# Supplementary Note: Successive edits to a nanobody against a RelE toxin

The surface that this nanobody covers on its target, the addiction module toxin RelE from an Acidobacteriota species, is a largely greasy sheet bordered by a short helical segment and a proline-containing loop. Structures and binding changes alike are computed, by a model that judges predicted interfaces; nothing here is measured.

Target sequence: MRVVCPPNFVREALAQEGPVRDGLSKMLRIASDLSFADLLKHQGVHLEKLTGKTDPVTKKPLYSLRATRAARVIALVDGDTLVLLTVVSDHDKAYK

Starting binder: QVQLQESGGGLVQPGGSLRLSCAASGRTSSDDAMSWFRQAPGKEREFVATAFGGGAGTFYADSVQGRFTVSRDNAKNTVYLQMNSLKPEDTAVYYCAIGDGLFYRSPPLYWGQGTQVTVSS

The predicted pose of the binder on its target:
Amino acid sequence: MRVVCPPNFVREALAQEGPVRDGLSKMLRIASDLSFADLLKHQGVHLEKLTGKTDPVTKKPLYSLRATRAARVIALVDGDTLVLLTVVSDHDKAYK
Amino acid sequence: QVQLQESGGGLVQPGGSLRLSCAASGRTSSDDAMSWFRQAPGKEREFVATAFGGGAGTFYADSVQGRFTVSRDNAKNTVYLQMNSLKPEDTAVYYCAIGDGLFYRSPPLYWGQGTQVTVSS
């Protein structure tokens, strides 16, 4: 897919701990090399539509990709374009 | 404290083309996203296109994909919307907006006054 990394996502990714940054780099390489259909089948990246979640501005469905077992990326998908929005960790969920 | 000024709207026949411009002045960053939205009468404002900051790329609404092209000139703090193969359903007021490019987390902070585009035979 064509992967778009906005500057704010890049800053957030670079602020992560080493293992999460390594996971993000691997996820980016895989997503760049595969089609949308092949990404949906990829068990490691686990591209998944978030049921009932949409971006309030664009009204597009939200997706997640796995960077590590504990960290995910929230994204928009349109055709063959993947826009990376934010990094979410299980620690963030644990504090809720 | 950002001012946005749209220009280039007008009346055009179906299948025609227009180019919109939006100049930003004040405190801006090349990392900010510059986006186009539109609002037809009686409808909610809808997303059209964005040029992400830092040369990260572009993103389009399904309804305009392949017909519209967004671009920017960072030296002039200006975003453009090239509209080709225009249809009557493209008739709307077009708004320029500027924000950090992460709509999920931060909606656009500043909006222009809008420019009217009318597609009619």
């Amino acid at each position: 897919m064509r992967v778009v990394c906005p500057p704010n996502f890049v800053r957030e990714a670079l602020a992560q701990e080493g293992p999460v940054r390594d996971g993000l780099s691997k996820m980016l390489r895989i997503a760049s090399d595969l089609s949308f259909a092949d990404l949906l089948k990829h068990q490691g990246v686990h591209l998944e539509k978030l049921t009932g979640k949409t971006d309030p501005v664009t009204k597009k469905p939200l997706y997640s990709l796995r960077a590590t077992r504990a960290a995910r990326v929230i994204a928009l998908v349109d055709g063959d374009t993947l826009v990376l929005l934010t990094v979410v960790s299980d620690h963030d969920k644990a504090y809720k | 404290q950002v001012q946005l000024q749209e220009s280039g709207g007008g009346l055009v026949q179906p299948g025609g083309s227009l180019r919109l411009s939006c100049a930003a002045s004040g405190r801006t960053s090349s990392d900010d996203a510059m986006s186009w939205f539109r609002q037809a009468p009686g409808k909610e404002r809808e997303f059209v296109a964005t040029a992400f900051g830092g040369g990260a790329g572009t993103f389009y609404a399904d309804s305009v994909q392949g017909r519209f092209t967004v671009s920017r000139d960072n030296a002039k703090n200006t975003v453009y919307l090239q509209m080709n193969s225009l249809k009557p359903e493209d008739t709307a007021v077009y708004y320029c907006a500027i924000g950090d490019g992460l709509f999920y987390r931060s909606p656009p902070l500043y909006w222009g006054q809008g420019t009217q585009v009318t597609v009619s035979s």

Residues are numbered sequentially along each chain, not by an antibody scheme. On the target, Val4, Leu62, Leu76, Val83 and Leu85 supply greasy strand surface, Lys60 and Asp78 add charge, Pro7, Asn8 and Arg11 form the helical edge, and Asp55 to Thr58 form the loop. In the starting binder, CDR2 residues Phe52 and Phe59 cover the strands. CDR3 residues Leu102, Phe103 and Tyr104 reach Pro6, the loop and Leu85, while CDR1 residue Asp31 pairs with Arg11. This binder is the first reference; each mutant is compared with the reference of its moment.

Mutant 1. Record for Phe52Leu with Tyr104Trp. Predicted outcome: large loss of affinity. In the reference, Phe52 (CDR2) lies against target Val4, Pro6 and Val83, and Tyr104 (CDR3) covers Leu62, Leu85 and Thr86 while its backbone hydrogen-bonds to Asp55. The model cannot place the mutant reliably, so its new contacts are unknown. Perhaps the changed side-chain sizes fit poorly. The reference stays.

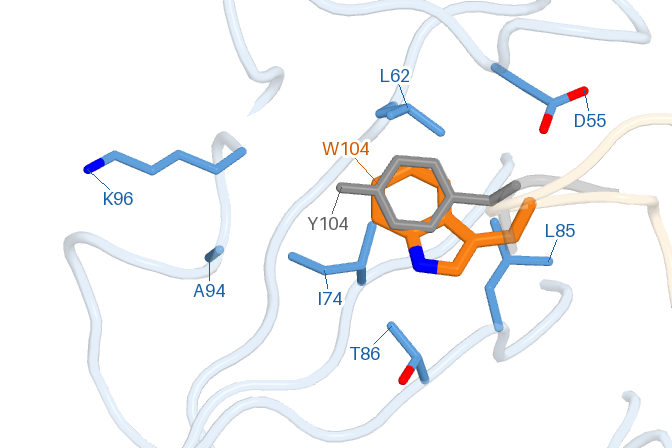
Close-up of the Tyr104Trp edit, with the old side chain gray, the new one orange and target residues including Asp55, Leu62, Leu85 and Thr86 blue. Here and below, any dashes link polar atoms that lie close in one sampled model; only those that persist from model to model count as bonds in the text.

Mutant 2. The binder with Gly53Val and Leu102Phe should, by prediction, bind the target less avidly than the reference. Gly53 (CDR2) only grazes target Pro7, and Val53 finds no lasting contact. Phe102 (CDR3) keeps Pro6 and Leu85, gives up Asn8, and adds Thr58, Leu76 and Val83. The Tyr60 backbone gains hydrogen bonds to Lys60 and Asp78, but Asp31 loses its salt bridge with Arg11, which may outweigh the added greasy contact. The reference stays.

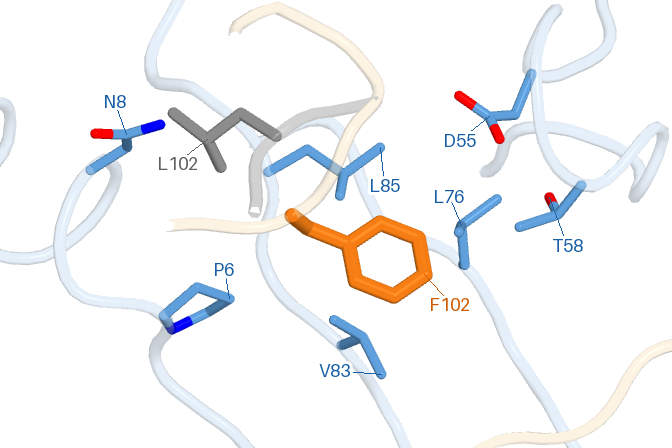
Close-up of the Leu102Phe edit, with target residues including Pro6, Asn8, Leu76, Val83 and Leu85.

Mutant 3. Variant Gly53Trp plus Phe103Tyr, scored against the target: a large predicted loss in affinity. Gly53 makes only slight contact with Pro7, whereas Phe103 (CDR3) rests on Val57 and Thr58 of the target loop. No dependable placement emerges for the mutant. A bulky tryptophan in place of glycine may crowd the interface, though the two edits cannot be separated. The reference stays.

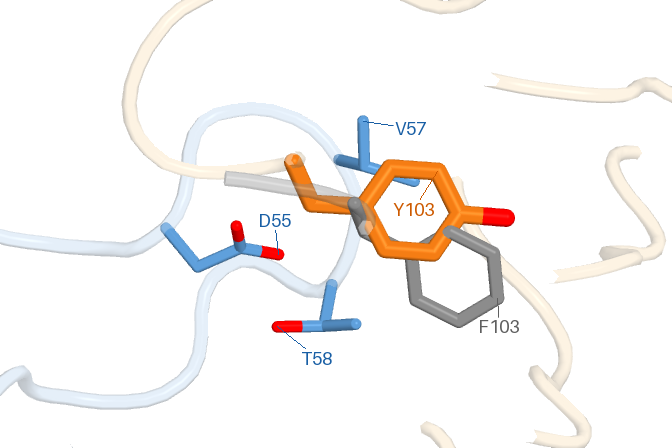
Close-up of the Phe103Tyr edit, with target residues Asp55, Val57 and Thr58.

Mutant 4. Evaluated Phe103Arg and Tyr104Phe. This binder is predicted to bind about as strongly as the reference. Arg103 leaves Val57 and Thr58 and merely brushes Asn8. Phe104 keeps Leu85 but loses Leu62, Thr86 and the backbone hydrogen bond to Asp55, and Leu102 also comes off Leu85. So many lost contacts would suggest a penalty; the contacts do not explain its absence. The reference stays.

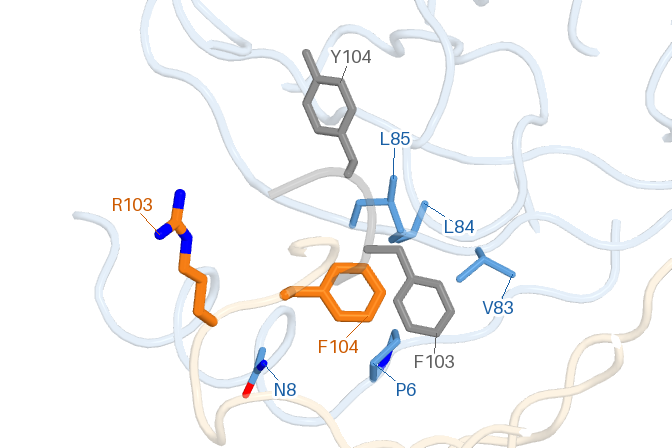
Close-up of the Tyr104Phe and Phe103Arg edits, the old binder laid onto the new pose, with target residues including Asn8, Val83 and Leu85.

Mutant 5. Record for Gly57Ala with Leu102Gly. Predicted outcome: large gain of affinity. Gly57 (CDR2) hardly meets target Arg2, whereas Ala57 sits against Asp78 and Thr81. Gly102 gives up Pro6 and Asn8, keeping a faint touch on Leu85. The pose shifts: Phe52 reaches Leu76 but leaves Pro6, Ala56 meets Arg2, and the Thr58 backbone hydrogen-bonds to Asp78. The Asp31 salt bridge with Arg11 and the Tyr104 backbone bond to Asp55 disappear. Closer CDR2 packing may drive the gain, but the edits are not isolated. Both are carried forward in the new reference.

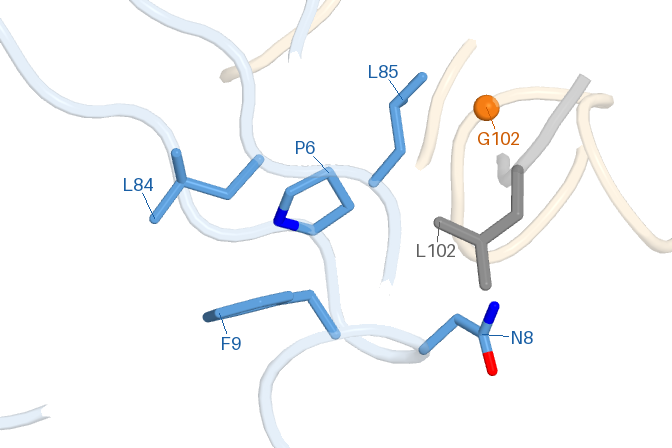
Close-up of the Leu102Gly edit, with target residues including Pro6, Asn8 and Leu85.

Mutant 6. The binder with Gly53Asp and Phe103Tyr should, by prediction, bind the target less avidly than the reference. Gly53 now grazes Val4; Asp53 packs there and forms a salt bridge with target Arg2. Tyr103 retains its predecessor's contact with Val57. Meanwhile Ala56 loses Arg2 and Ala57 loses Asp78. The new charge pair possibly fails to repay that lost packing. The reference stays.

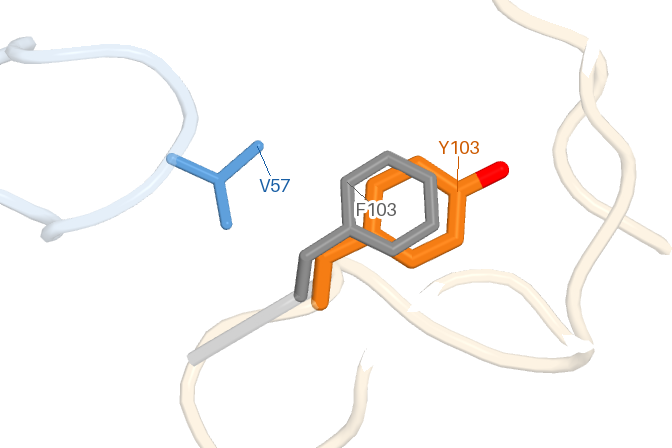
Close-up of the Phe103Tyr edit, with target residue Val57.

Mutant 7. Variant Ala56Gly plus Tyr104Phe, scored against the target: a predicted loss in affinity. Ala56 (CDR2) packs against Arg2, which Gly56 barely reaches. Phe104 keeps Leu62, Leu85 and Thr86, drops Pro56, and gains a backbone hydrogen bond to Asp55. Phe52 trades Leu76 for Val4, and Ala57 loses both Asp78 and Thr81. Glycine has no side chain to pack, which may weaken this CDR2 stretch. The reference stays.

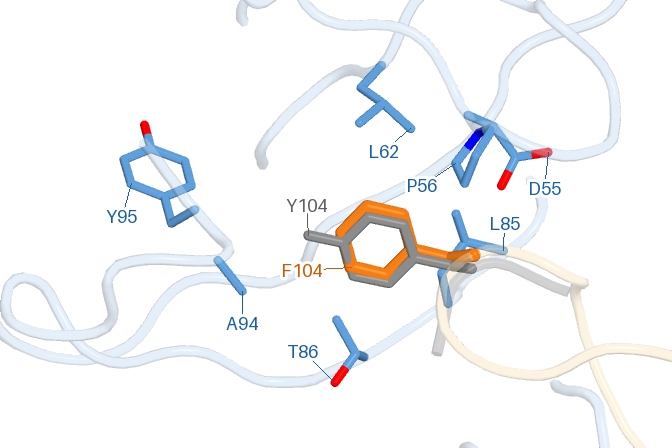
Close-up of the Tyr104Phe edit, with target residues including Asp55, Pro56, Leu62, Leu85 and Thr86.

Mutant 8. Evaluated Asp32Tyr and Ala33Ser. This binder is predicted to bind more strongly than the reference. Asp32 (CDR1) scarcely meets Pro7, while Tyr32 packs firmly on it. Position 33 has no lasting target contact before or after. The Ala56 backbone also gains a hydrogen bond to Thr81. An aromatic ring suits a proline surface better than a small charged group, a likely contribution, though the edits are tested only together. Both are carried forward in the new reference.

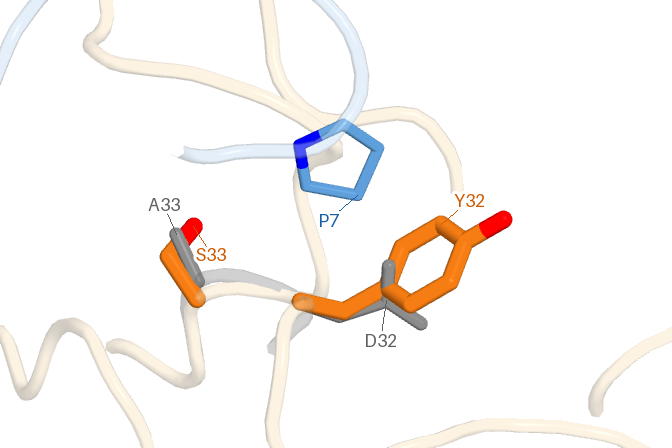
Close-up of the Asp32Tyr and Ala33Ser edits, with target residue Pro7.

Mutant 9. Record for Ala57Gly with Pro108Phe. Predicted outcome: large loss of affinity. Gly57 loses Ala57's contacts with Asp78 and Thr81. Pro108 (CDR3) has no lasting contact, whereas Phe108 reaches Val57. In a shifted pose, Phe52 gains Val4 and Pro6 and Phe59 gains Thr58, but Tyr32 leaves Pro7 and Ala56 loses Arg2 and its backbone bond to Thr81. Loss of the small alanine side chain may loosen CDR2. The reference stays.

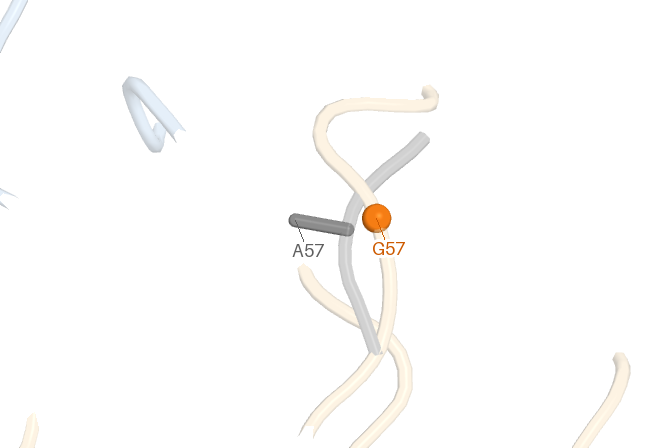
Close-up of the Ala57Gly edit, the old binder laid onto the new pose, with no target residue near enough to be drawn.

Mutant 10. The binder with Ala56Glu and Asp100Thr should, by prediction, bind the target far less avidly than the reference. Glu56 stays on Arg2 but loses the backbone hydrogen bond to Thr81. Asp100 (CDR3) packs on Pro7, forms a salt bridge with Arg11 and shares a backbone-to-backbone hydrogen bond with Asn8. Thr100 keeps that bond and adds another to Asn8, yet gives up Pro7 and Arg11. Neutral threonine cannot replace the charge pair, a probable cost. The reference stays, despite Tyr104 gaining Leu85.

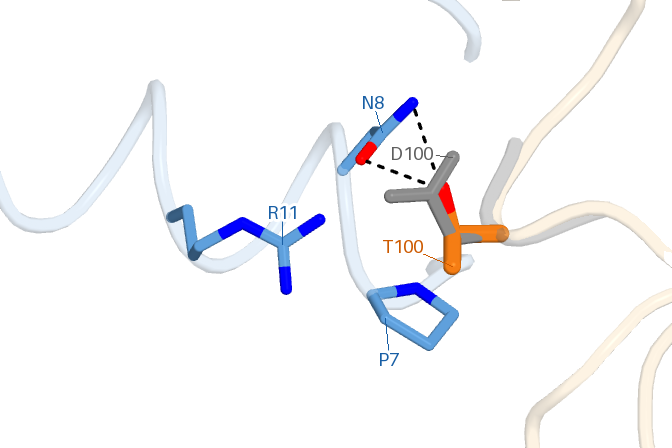
Close-up of the Asp100Thr edit, with target residues Pro7, Asn8 and Arg11.

Mutant 11. Variant Phe52Val plus Ala56Met, scored against the target: no predicted change in affinity, or nearly none. Phe52 packs on Val83 in this reference; smaller Val52 only skims Val4, Pro6 and Val83. Met56 keeps Arg2 and the backbone bond to Thr81 while adding Val4, and Tyr104 gains Leu85. Greasy contact lost at one position may be balanced by that gained at the other. The reference stays.

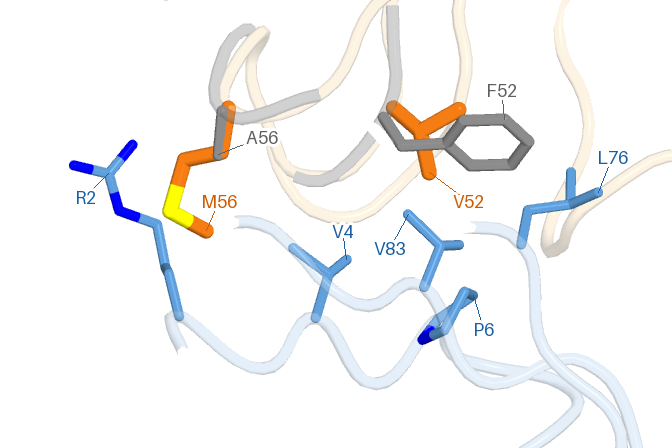
Close-up of the Ala56Met and Phe52Val edits, with target residues Arg2, Val4, Pro6, Leu76 and Val83.

Mutant 12. Evaluated Asp31Ala and Tyr32Ser. This binder is predicted to bind more weakly than the reference. Ala31 (CDR1) still packs on Pro7, as Asp31 does, but Ser32 hardly touches the proline that Tyr32 covers. Tyr104 gains Leu85. Serine is small and polar, so it probably makes a poorer partner for Pro7 than the aromatic ring. The reference stays.

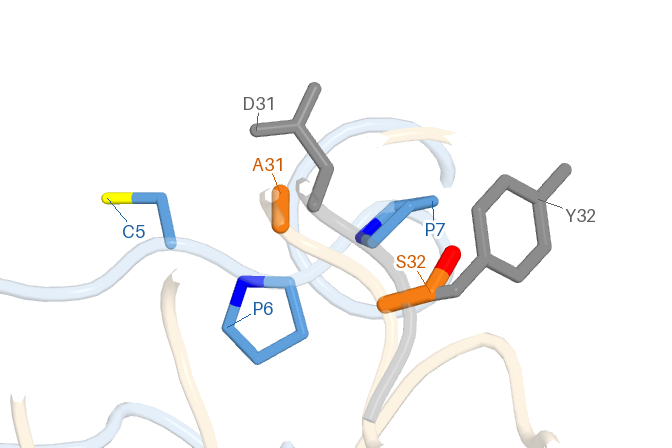
Close-up of the Asp31Ala and Tyr32Ser edits, with target residues Cys5, Pro6 and Pro7.

Mutant 13. Record for Phe52Trp with Ala57Lys. Predicted outcome: large loss of affinity. Trp52 keeps Val83 and adds Val4. Lys57 abandons Asp78 and Thr81 for Arg2 and Val4, while Ala56 loses Arg2 and its backbone bond to Thr81. Asp31 also leaves Pro7, although Tyr104 gains Leu85. Placing lysine beside arginine brings like charges together, a plausible penalty. The reference stays.

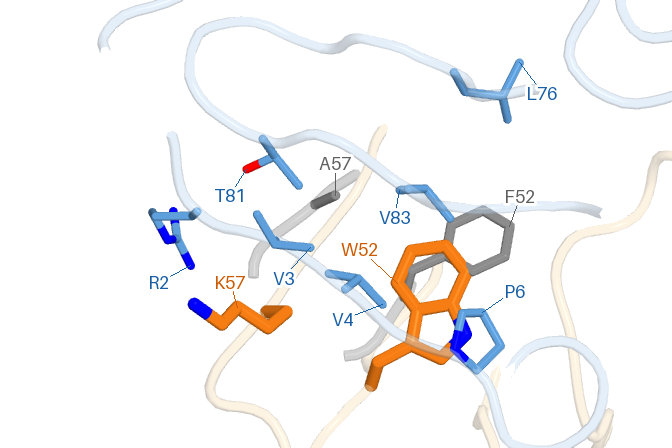
Close-up of the Phe52Trp and Ala57Lys edits, with target residues including Arg2, Val4, Thr81 and Val83.

Mutant 14. The binder with Asp31Trp and Arg105Gly should, by prediction, bind the target less avidly than the reference. Trp31 packs on Pro7 just as Asp31 does. Arg105 (CDR3) has only a slight contact with Thr86, and Gly105 has none. These small differences do not clearly explain the loss. The reference stays.

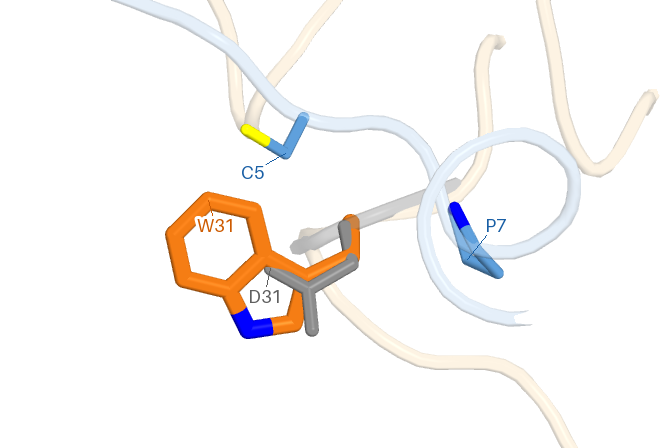
Close-up of the Asp31Trp edit, with target residues Cys5 and Pro7.

Mutant 15. Variant Asp31Leu plus Asp100Ser, scored against the target: a large predicted loss in affinity. Leu31 retains Pro7. Ser100 keeps the backbone-to-backbone bond with Asn8 and adds a further hydrogen bond to it, but loses Pro7 and the salt bridge with Arg11. The Ala56 backbone also releases Thr81. Removing the negative charge opposite arginine may be the main cost. The reference stays.

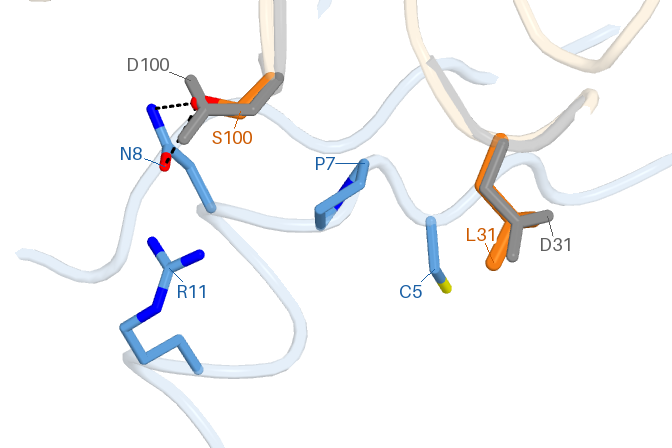
Close-up of the Asp100Ser and Asp31Leu edits, with target residues Cys5, Pro7, Asn8 and Arg11.

Mutant 16. Evaluated Thr28Ile and Pro108Phe. This binder is predicted to bind more strongly than the reference. Position 28 (CDR1) has no lasting target contact before or after. Phe108 packs on Val57, replacing Phe37 and Phe103 there; Phe103 moves onto Leu62, Phe52 gains Pro6 and Phe59 gains Thr58. Asp100 leaves Pro7. The extra aromatic surface may help, though Ile28 is not tested apart from it. Both edits are carried forward in the new reference.

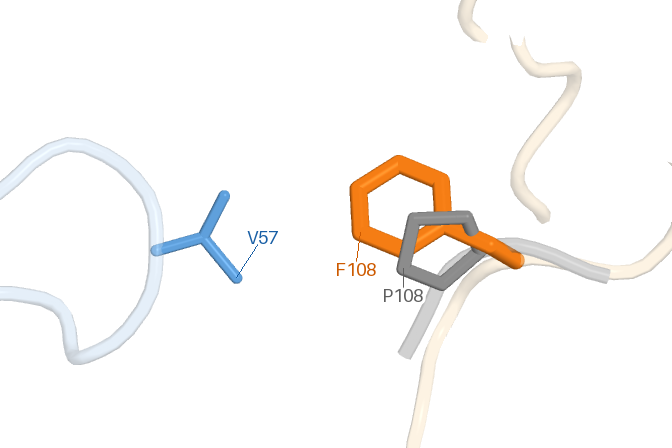
Close-up of the Pro108Phe edit, with target residue Val57.

Mutant 17. Record for Phe59Tyr with Asp100Lys. Predicted outcome: large loss of affinity. Phe59 (CDR2) covers Thr58, Lys60, Leu76, Val77, Asp78 and Val83, and Asp100 pairs with Arg11 and contacts Asn8. The model finds no trustworthy placement for the mutant. Lysine would set a positive charge where the reference faces arginine with a negative one, a likely source of repulsion. The reference stays.

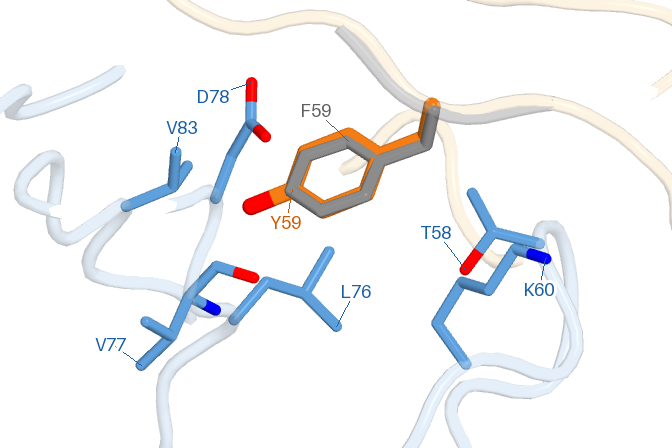
Close-up of the Phe59Tyr edit, the variant laid onto the earlier design's pose, with target residues including Lys60, Leu76, Asp78 and Val83.

Mutant 18. The binder with Phe59Leu and Gly101Gln should, by prediction, bind the target less avidly than the reference. Leu59 keeps only Lys60 and Asp78. Gly101 (CDR3) grazes Pro6, Asn8 and Leu85; Gln101 packs on the first two and hydrogen-bonds to Asn8 and the Leu85 backbone. The pose shifts, giving Phe37 Val57, Phe52 Val4 and Asp100 Pro7, but costing Asp31 and Tyr32 their hold on Pro7 and Phe52 its hold on Pro6. Leucine's smaller greasy surface may explain the loss. The reference stays.

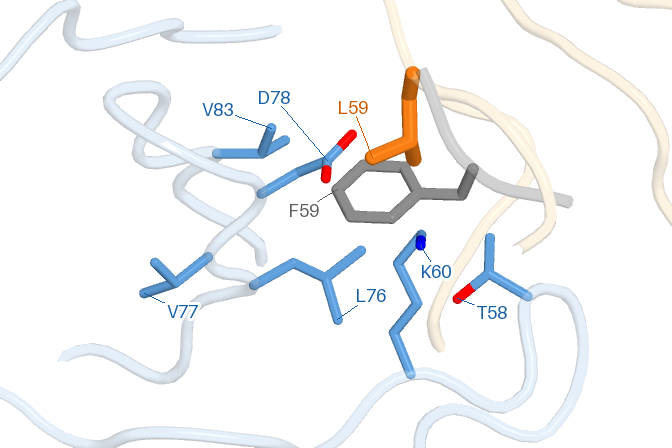
Close-up of the Phe59Leu edit, with target residues including Thr58, Lys60, Leu76, Val77, Asp78 and Val83.

The best design overall is mutant 16, which carries Thr28Ile, Asp32Tyr, Ala33Ser, Gly57Ala, Leu102Gly and Pro108Phe, and is predicted to bind far more strongly than the starting binder.

Final binder: QVQLQESGGGLVQPGGSLRLSCAASGRISSDYSMSWFRQAPGKEREFVATAFGGGAATFYADSVQGRFTVSRDNAKNTVYLQMNSLKPEDTAVYYCAIGDGGFYRSPFLYWGQGTQVTVSS

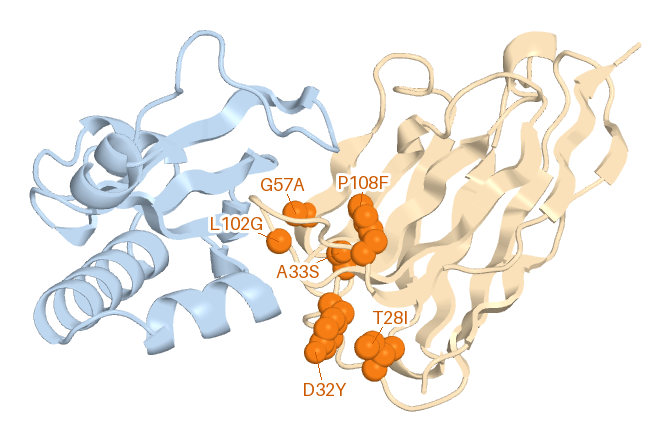
The whole final complex, target pale blue and binder pale orange, with the side chains that differ from the start as orange spheres.

For this target, the predictions favor a broad aromatic side chain at binder position 59, over the strand surface around Leu76 and Val83; tyrosine and leucine there both appear in weaker mutants, each with a second edit. Position 100 favors aspartate facing Arg11: threonine, serine and lysine all accompany large predicted losses, even when hydrogen bonds to Asn8 remain. Position 57 favors small alanine beside Asp78 and Thr81, rather than glycine or lysine. Position 32 favors tyrosine against Pro7, and position 108 accepts phenylalanine against Val57, with a predicted gain beside Ile28 but a loss beside Gly57.

Other positions are less settled. Position 56 tolerates methionine alongside Val52, while glycine and glutamate occur in weaker mutants. At position 52, valine is tolerated in that same pairing, but leucine and tryptophan accompany large losses. Glycine at 102 belongs to the improved lineage, though its own effect is never isolated. The predictions advise against filling position 53, against losing the negative charge at 100, and against judging an edit by its new contacts alone, since several weaker mutants gain them too.